# Fitting a minibinder to a bacterial carbonic anhydrase

How can a small protein cover greasy side chains while satisfying the polar groups beside them? This site on a bacterial carbonic anhydrase mixes aromatic and aliphatic residues with carboxylates, an amide and backbone groups that are costly to strip of water. The binder is a helical protein of 91 residues.

Target sequence: MAKGKFGTSINCMDGRVQLPMIDWMKENFGVDYVDMVTEPGPDKIVSSCSPGRLRGIQEKVKISVDKHGSKHVVIAGHDDCAGHPVSREKHIEDIKAAMQVIKGWGLPVSIYGVWINSAWQVELIDTIEAA

Starting binder: LGYVVLKHRFEKALAAGGAYATAENRRLVREIRRLLRQAQGLRQQVAAIEADPRRRHSRRGQARIASLKAQIARLMARAEPRLRRLQRNMQ

In silico complex, binder last:
Amino acid sequence: MAKGKFGTSINCMDGRVQLPMIDWMKENFGVDYVDMVTEPGPDKIVSSCSPGRLRGIQEKVKISVDKHGSKHVVIAGHDDCAGHPVSREKHIEDIKAAMQVIKGWGLPVSIYGVWINSAWQVELIDTIEAA
Amino acid sequence: LGYVVLKHRFEKALAAGGAYATAENRRLVREIRRLLRQAQGLRQQVAAIEADPRRRHSRRGQARIASLKAQIARLMARAEPRLRRLQRNMQ
């Protein structure tokens, strides 16, 4: 049984975004599996720095990196998000802010901010390359 | 690394200026952006056919999907040498 390559996604629990995110990460990073770290509206949660919920996300991401060898971490916002019912522009601001928070964790990973649009397609917003 | 991620990295390198920000590299990134945008438009057409059960299950619908996927493959093949040139130019 192959061990495979892993990536990490921080995206909403919304079922409409799971397969689009997995497919995009397989295509762009050549990974075999994606560790799905979900919360409702995680771009809001990470960017607003709520300590309890943020720590939970951080712990799961650290497991993905440390135990599975993930080298690519994605933070996503999406259209029609019940956990963060704001404009696309506000989502993009929060995605970028969340990327800076994740960068501060000091993990040896590249970080990608994405927007999942009304057609459930993934749009790349920004990248932070591993140091 | 996929073409979308590589394109974005080269765009950031160009925006930073310096020796990499040449007219040739700007032209290559513009051409890649155009090709990827065209490919994305074709992917949307595939998705529209797949969302319609009658078209998805018909011979004509399947033939159209195959034709669109072939066009996407040709666009990606055109982008590839431009990406390789940009990578070499980063050396």

All structures and outcomes here are computed rather than measured, with each mutation judged by how a model rates the predicted interface. Every mutant is made from the running best binder and compared with it.

## 1. G2N

Binder Gly2, in the opening loop, forms a backbone-to-backbone hydrogen bond with target Asn28. What happens when it becomes asparagine?

Result: The mutant ranks worse, and the model cannot place it reliably. The hydrogen bond may depend on a close approach or a backbone shape that suits glycine.

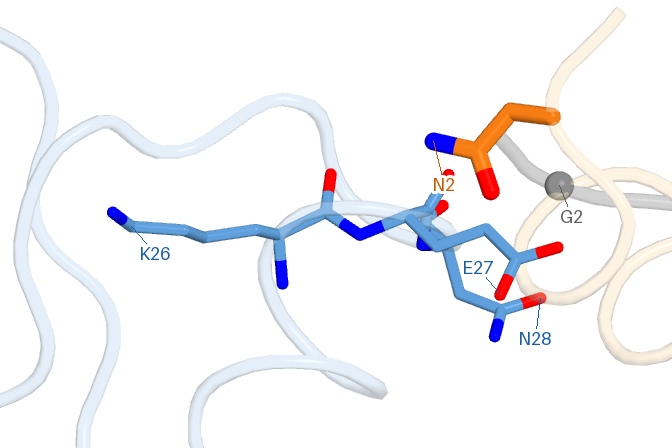
G2N laid onto the earlier pose, with the old residue gray, the new one orange, and target Lys26, Glu27 and Asn28 blue. Only one of the repeated predictions is pictured each time, with dashes for its possible hydrogen bonds; the text counts only contacts that most of the models share.

## 2. R9K

In helix 1, binder Arg9 lies against target Glu129 and forms a salt bridge with it. How does lysine compare?

Result: The predicted effect is positive, and R9K enters the running best. Lys9 only grazes Glu129. Elsewhere, binder Gln40 switches to a backbone hydrogen bond with target Gln121, and binder Gln44 meets target Ala119. A small shift in seating may be responsible, since the contact at position 9 does not explain the gain.

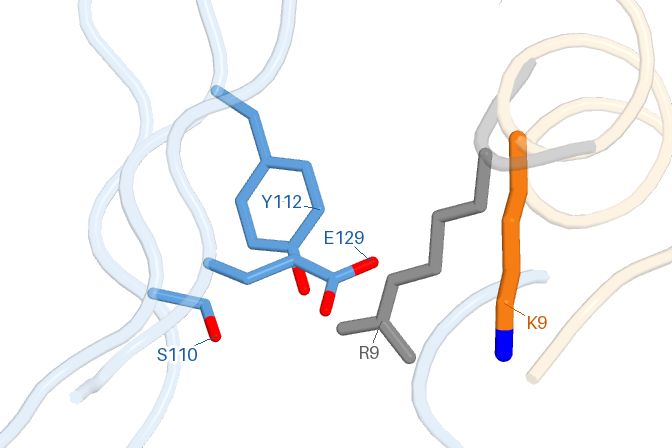
R9K beside target Ser110, Tyr112 and Glu129.

## 3. Q44M

Binder Gln44, in helix 2, touches target Ala119 and Gln121 and hydrogen-bonds to the latter. What does nonpolar methionine do here?

Result: The ranking is about the same, and Gln44 stays. Met44 keeps only the packing against Gln121, while binder Gln40 loses its contacts with that residue. This polar patch seems to contribute little.

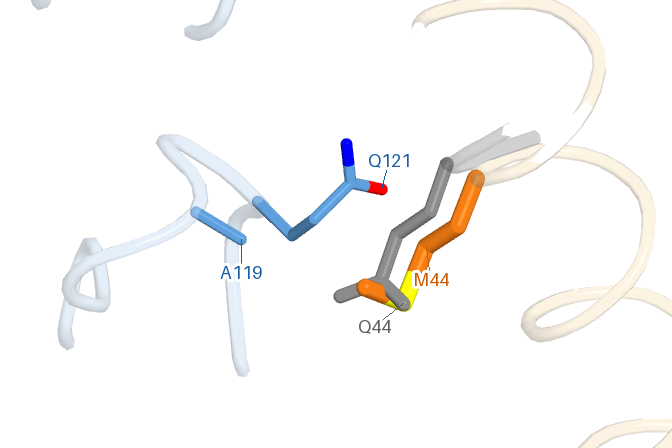
Q44M with target Ala119 and Gln121.

## 4. G2Y

Binder Gly2 still pairs with the backbone of target Asn28. What if it becomes tyrosine?

Result: This mutant ranks far worse and has no dependable pose. Both an amide and an aromatic ring have now lost to glycine, suggesting that the loop needs its smallness or conformational freedom.

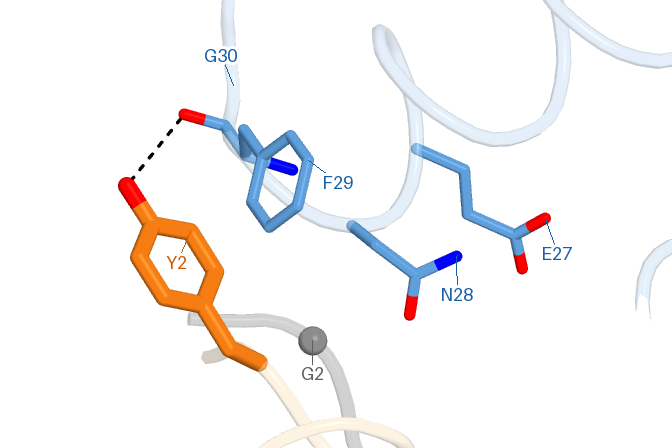
G2Y near target Glu27, Asn28, Phe29 and Gly30.

## 5. L1Y

Binder Leu1 rests against target Phe29. How does a tyrosine fare next to that ring?

Result: L1Y is predicted to destabilize the complex, leaving the binder's placement uncertain. Leucine's branched hydrocarbon may fit here better than a longer, flat ring tipped with a hydroxyl.

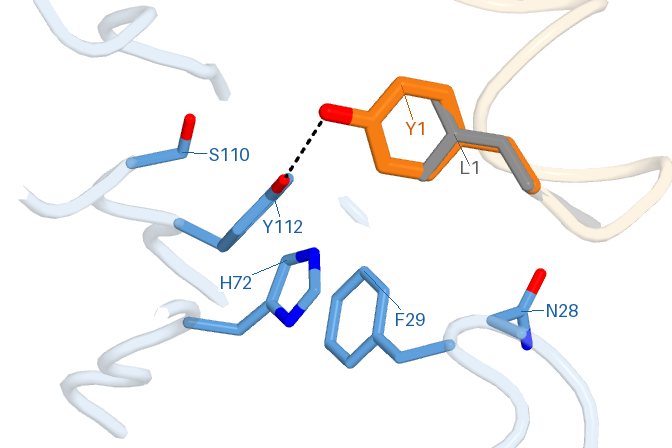
L1Y with target Phe29, His72 and Tyr112 among its neighbors.

## 6. K12N

Binder Lys12, in helix 1, forms a salt bridge with target Asp126 and a hydrogen bond to the backbone of target Thr127. What follows from substituting asparagine?

Result: The predicted effect is strongly negative, and no reliable pose emerges. Neutral asparagine cannot form the salt bridge and is probably too short to reach that backbone.

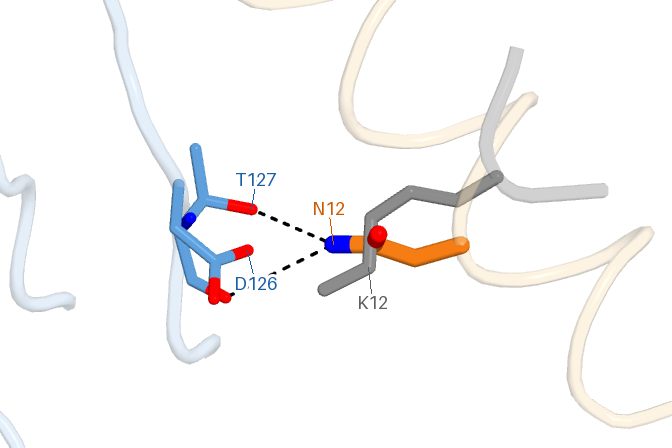
K12N opposite target Asp126 and Thr127.

## 7. Q45R

Binder Gln45, in helix 2, has no lasting contact with the target. Does arginine change anything?

Result: The ranking is essentially unchanged, so Gln45 remains. Arg45 finds no steady partner either, suggesting that added positive charge does little by itself, even against a site with several acidic residues.

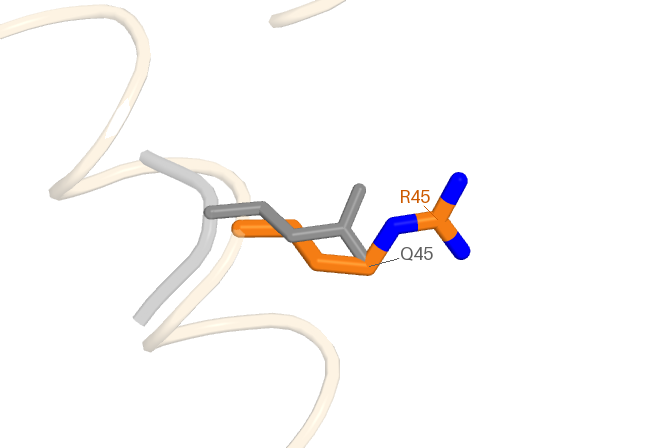
Q45R, with no target residue near enough to draw.

## 8. V4L

Binder Val4, in helix 1, sits against target Leu124. What is the effect of leucine, one carbon larger?

Result: V4L ranks far worse, and the model no longer settles on a pose. Both residues are hydrophobic, so shape is the likely cause: leucine may hold the helix too far from the target strand.

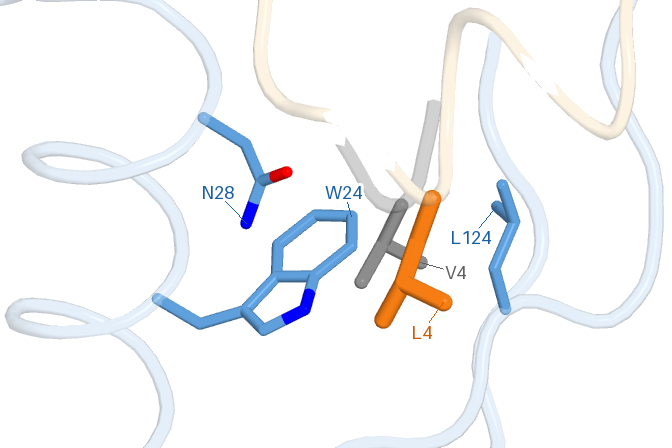
V4L among target Trp24, Asn28 and Leu124.

## 9. H8N

Binder His8, a helical turn further along, lies against target Leu124 and Thr127. How does asparagine perform there?

Result: The mutation is predicted to destabilize the complex greatly, and its contacts cannot be assigned with confidence. Asparagine can mimic some of histidine's hydrogen bonding, but probably covers less of the strand than the ring does.

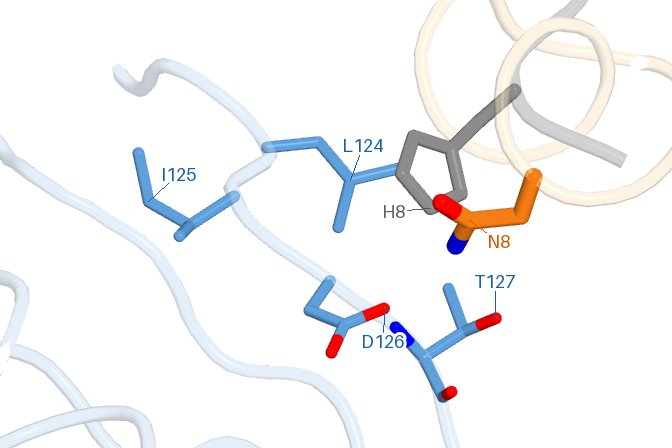
H8N laid onto the earlier pose, beside target Leu124 through Thr127.

## 10. V5T and H8Y

In helix 1, binder Val5 touches target Trp24 and Asn28, while binder His8 touches target Leu124 and Thr127. What if they become threonine and tyrosine?

Result: The pair ranks far worse, without a trustworthy pose. Threonine puts a hydroxyl into a largely nonpolar contact, and tyrosine may crowd the strand. Either or both could be responsible.

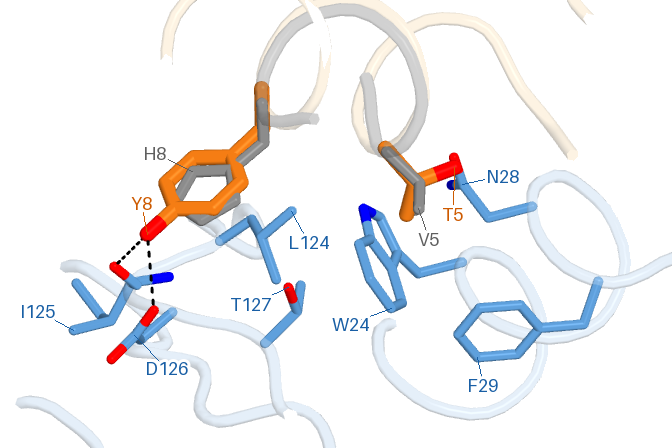
V5T and H8Y with target Trp24, Asn28, Leu124 and Thr127.

## 11. V5A and K9R

Binder Val5 contacts target Trp24 and Asn28, and binder Lys9 only brushes target Glu129. How do alanine at 5 and a return to arginine at 9 combine?

Result: Their predicted effect is strongly negative, with the pose left uncertain. Arginine already ranks below lysine in mutant 2, but this larger drop suggests that trimming valine also costs useful packing.

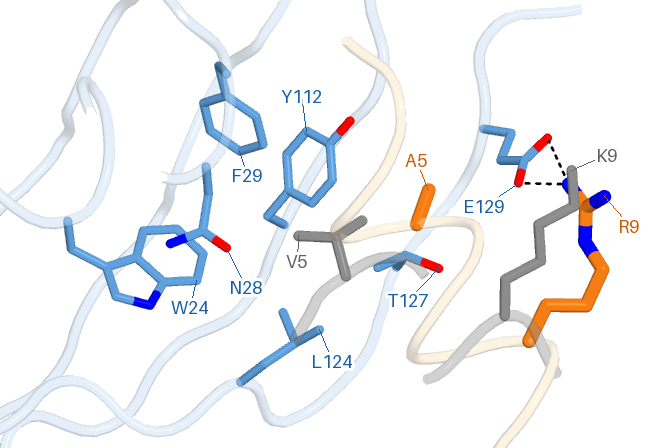
V5A and K9R with target Trp24, Asn28, Tyr112 and Glu129.

## 12. K12R

Binder Lys12 pairs with target Asp126 and the backbone of target Thr127. What does arginine, with the same charge, do?

Result: It ranks worse. Arg12 keeps these interactions and adds a hydrogen bond to Thr127, so the contacts do not explain the decline. The running best still carries only R9K.

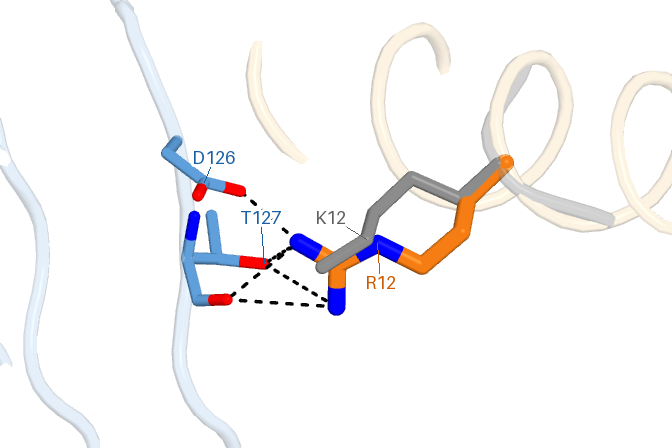
K12R beside target Asp126 and Thr127.

## 13. M90Q

Binder Met90, in helix 4, makes no persistent target contact. What happens with glutamine in its place?

Result: The mutant ranks far better and becomes the running best. Gln90 has no steady target contact either, but binder Lys9 now lies against target Tyr112 and Glu129 and hydrogen-bonds to Tyr112. Binder Gln40 lets go of target Gln121, and binder Arg43 loses its salt bridge to target Glu27. The benefit appears indirect, perhaps arising from how the helices settle.

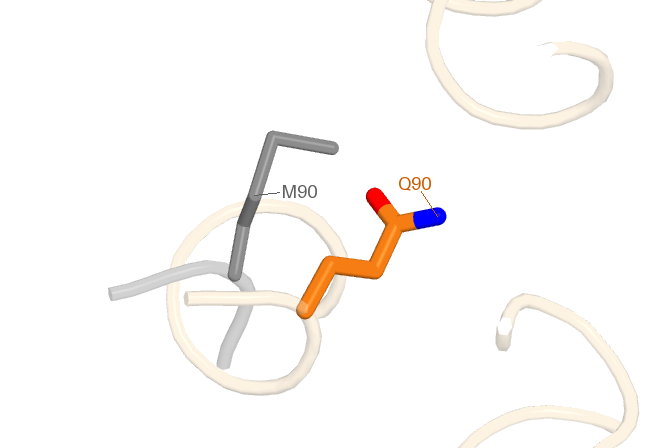
M90Q with the old binder laid onto the new pose and no target residue close enough to show.

## 14. K9R and Q87R

Binder Lys9 now touches target Tyr112, Thr127 and Glu129, with a hydrogen bond to the tyrosine and a salt bridge to the glutamate. Binder Gln87, in helix 4, hydrogen-bonds to Glu129. What if both become arginine?

Result: Together they are predicted to destabilize the complex. Arg9 keeps the salt bridge and hydrogen-bonds to Tyr112 and Thr127, but packs only against Glu129. Arg87 has no stable partner, and binder Val5 loses touch with target Phe29. Either mutation could account for the decline.

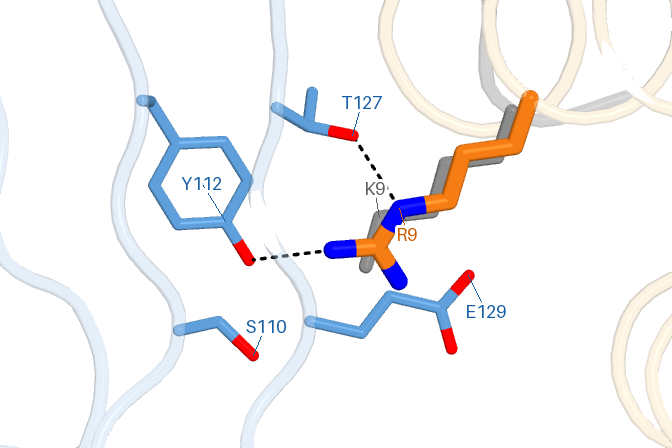
K9R with target Ser110, Tyr112, Thr127 and Glu129.

## 15. Q87K

Binder Gln87 donates a hydrogen bond to target Glu129. How does lysine behave there?

Result: The predicted effect is negative. Despite its complementary charge, Lys87 makes no lasting target contact, and binder Lys9 parts from target Tyr112. Neither lysine nor arginine at 87 engages Glu129, so glutamine's length and geometry may matter more than charge.

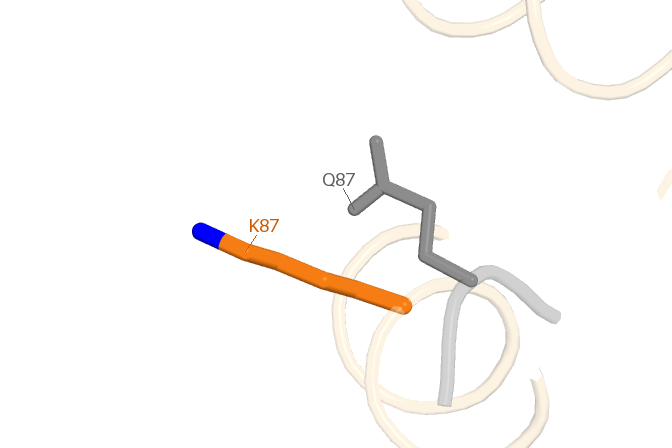
Q87K with the old binder laid onto the new pose and no target residue within drawing range.

## 16. K9L and A39G

Binder Lys9 hydrogen-bonds to target Tyr112, forms a salt bridge with target Glu129, and lies against both and against Thr127. Binder Ala39, in helix 2, has no steady target contact. What comes of leucine at 9 and glycine at 39?

Result: The mutant ranks better, and both mutations are kept. Leu9 rests on Thr127 and Glu129 without lysine's polar bonds. Binder Lys12 gains a hydrogen bond to target Thr127, binder Arg43 regains its salt bridge to target Glu27, and binder His8 loses a hydrogen bond to the backbone of target Ile125. Leucine may supply packing without the cost of dehydrating a charge, but its effect cannot be separated from glycine's.

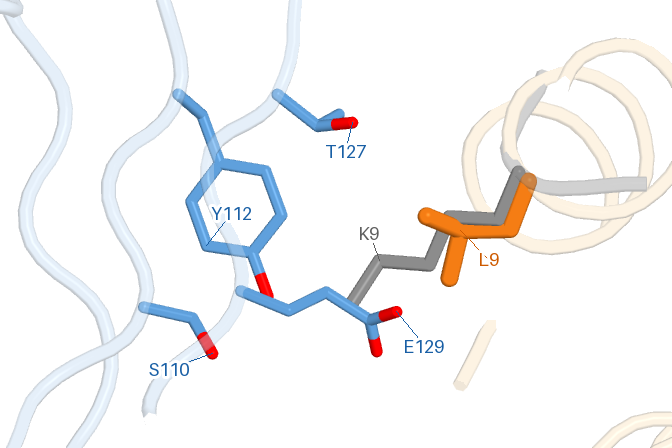
K9L near target Ser110, Tyr112, Thr127 and Glu129.

## What does this target want from a binder?

The best design overall carries R9L, A39G and M90Q relative to the start. It ranks far better than the starting binder, and its interface is predicted with confidence.

Final binder: LGYVVLKHLFEKALAAGGAYATAENRRLVREIRRLLRQGQGLRQQVAAIEADPRRRHSRRGQARIASLKAQIARLMARAEPRLRRLQRNQQ

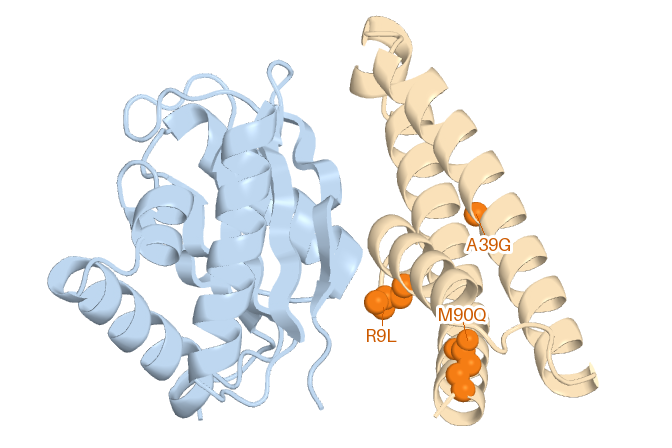
The final complex, with the target pale blue, the binder pale orange and side chains that differ from the start as orange spheres.

The predictions favor an interface carried by the binder's opening loop and first helix. Leu1 covers target Phe29, and Gly2 meets the backbone of target Asn28. Compact hydrophobic residues follow, with Val4 against target Leu124 and Val5 against target Trp24, Asn28 and Phe29. The His8 ring lies along the target strand, and Lys12 supplies the charge and reach for target Asp126 and Thr127.

Around target Glu129, binder position 9 need not be charged: leucine provides packing, while binder Arg84 forms a salt bridge and Gln87 a hydrogen bond. Binder Arg43 pairs with target Glu27, and glutamine is favored over methionine at binder position 90 despite making no steady contact.

The predictions argue against adding a side chain at binder position 2, enlarging 1 or 4, swapping the ring at 8 for a small amide, replacing Lys12 even with arginine, or placing a positive charge at 87.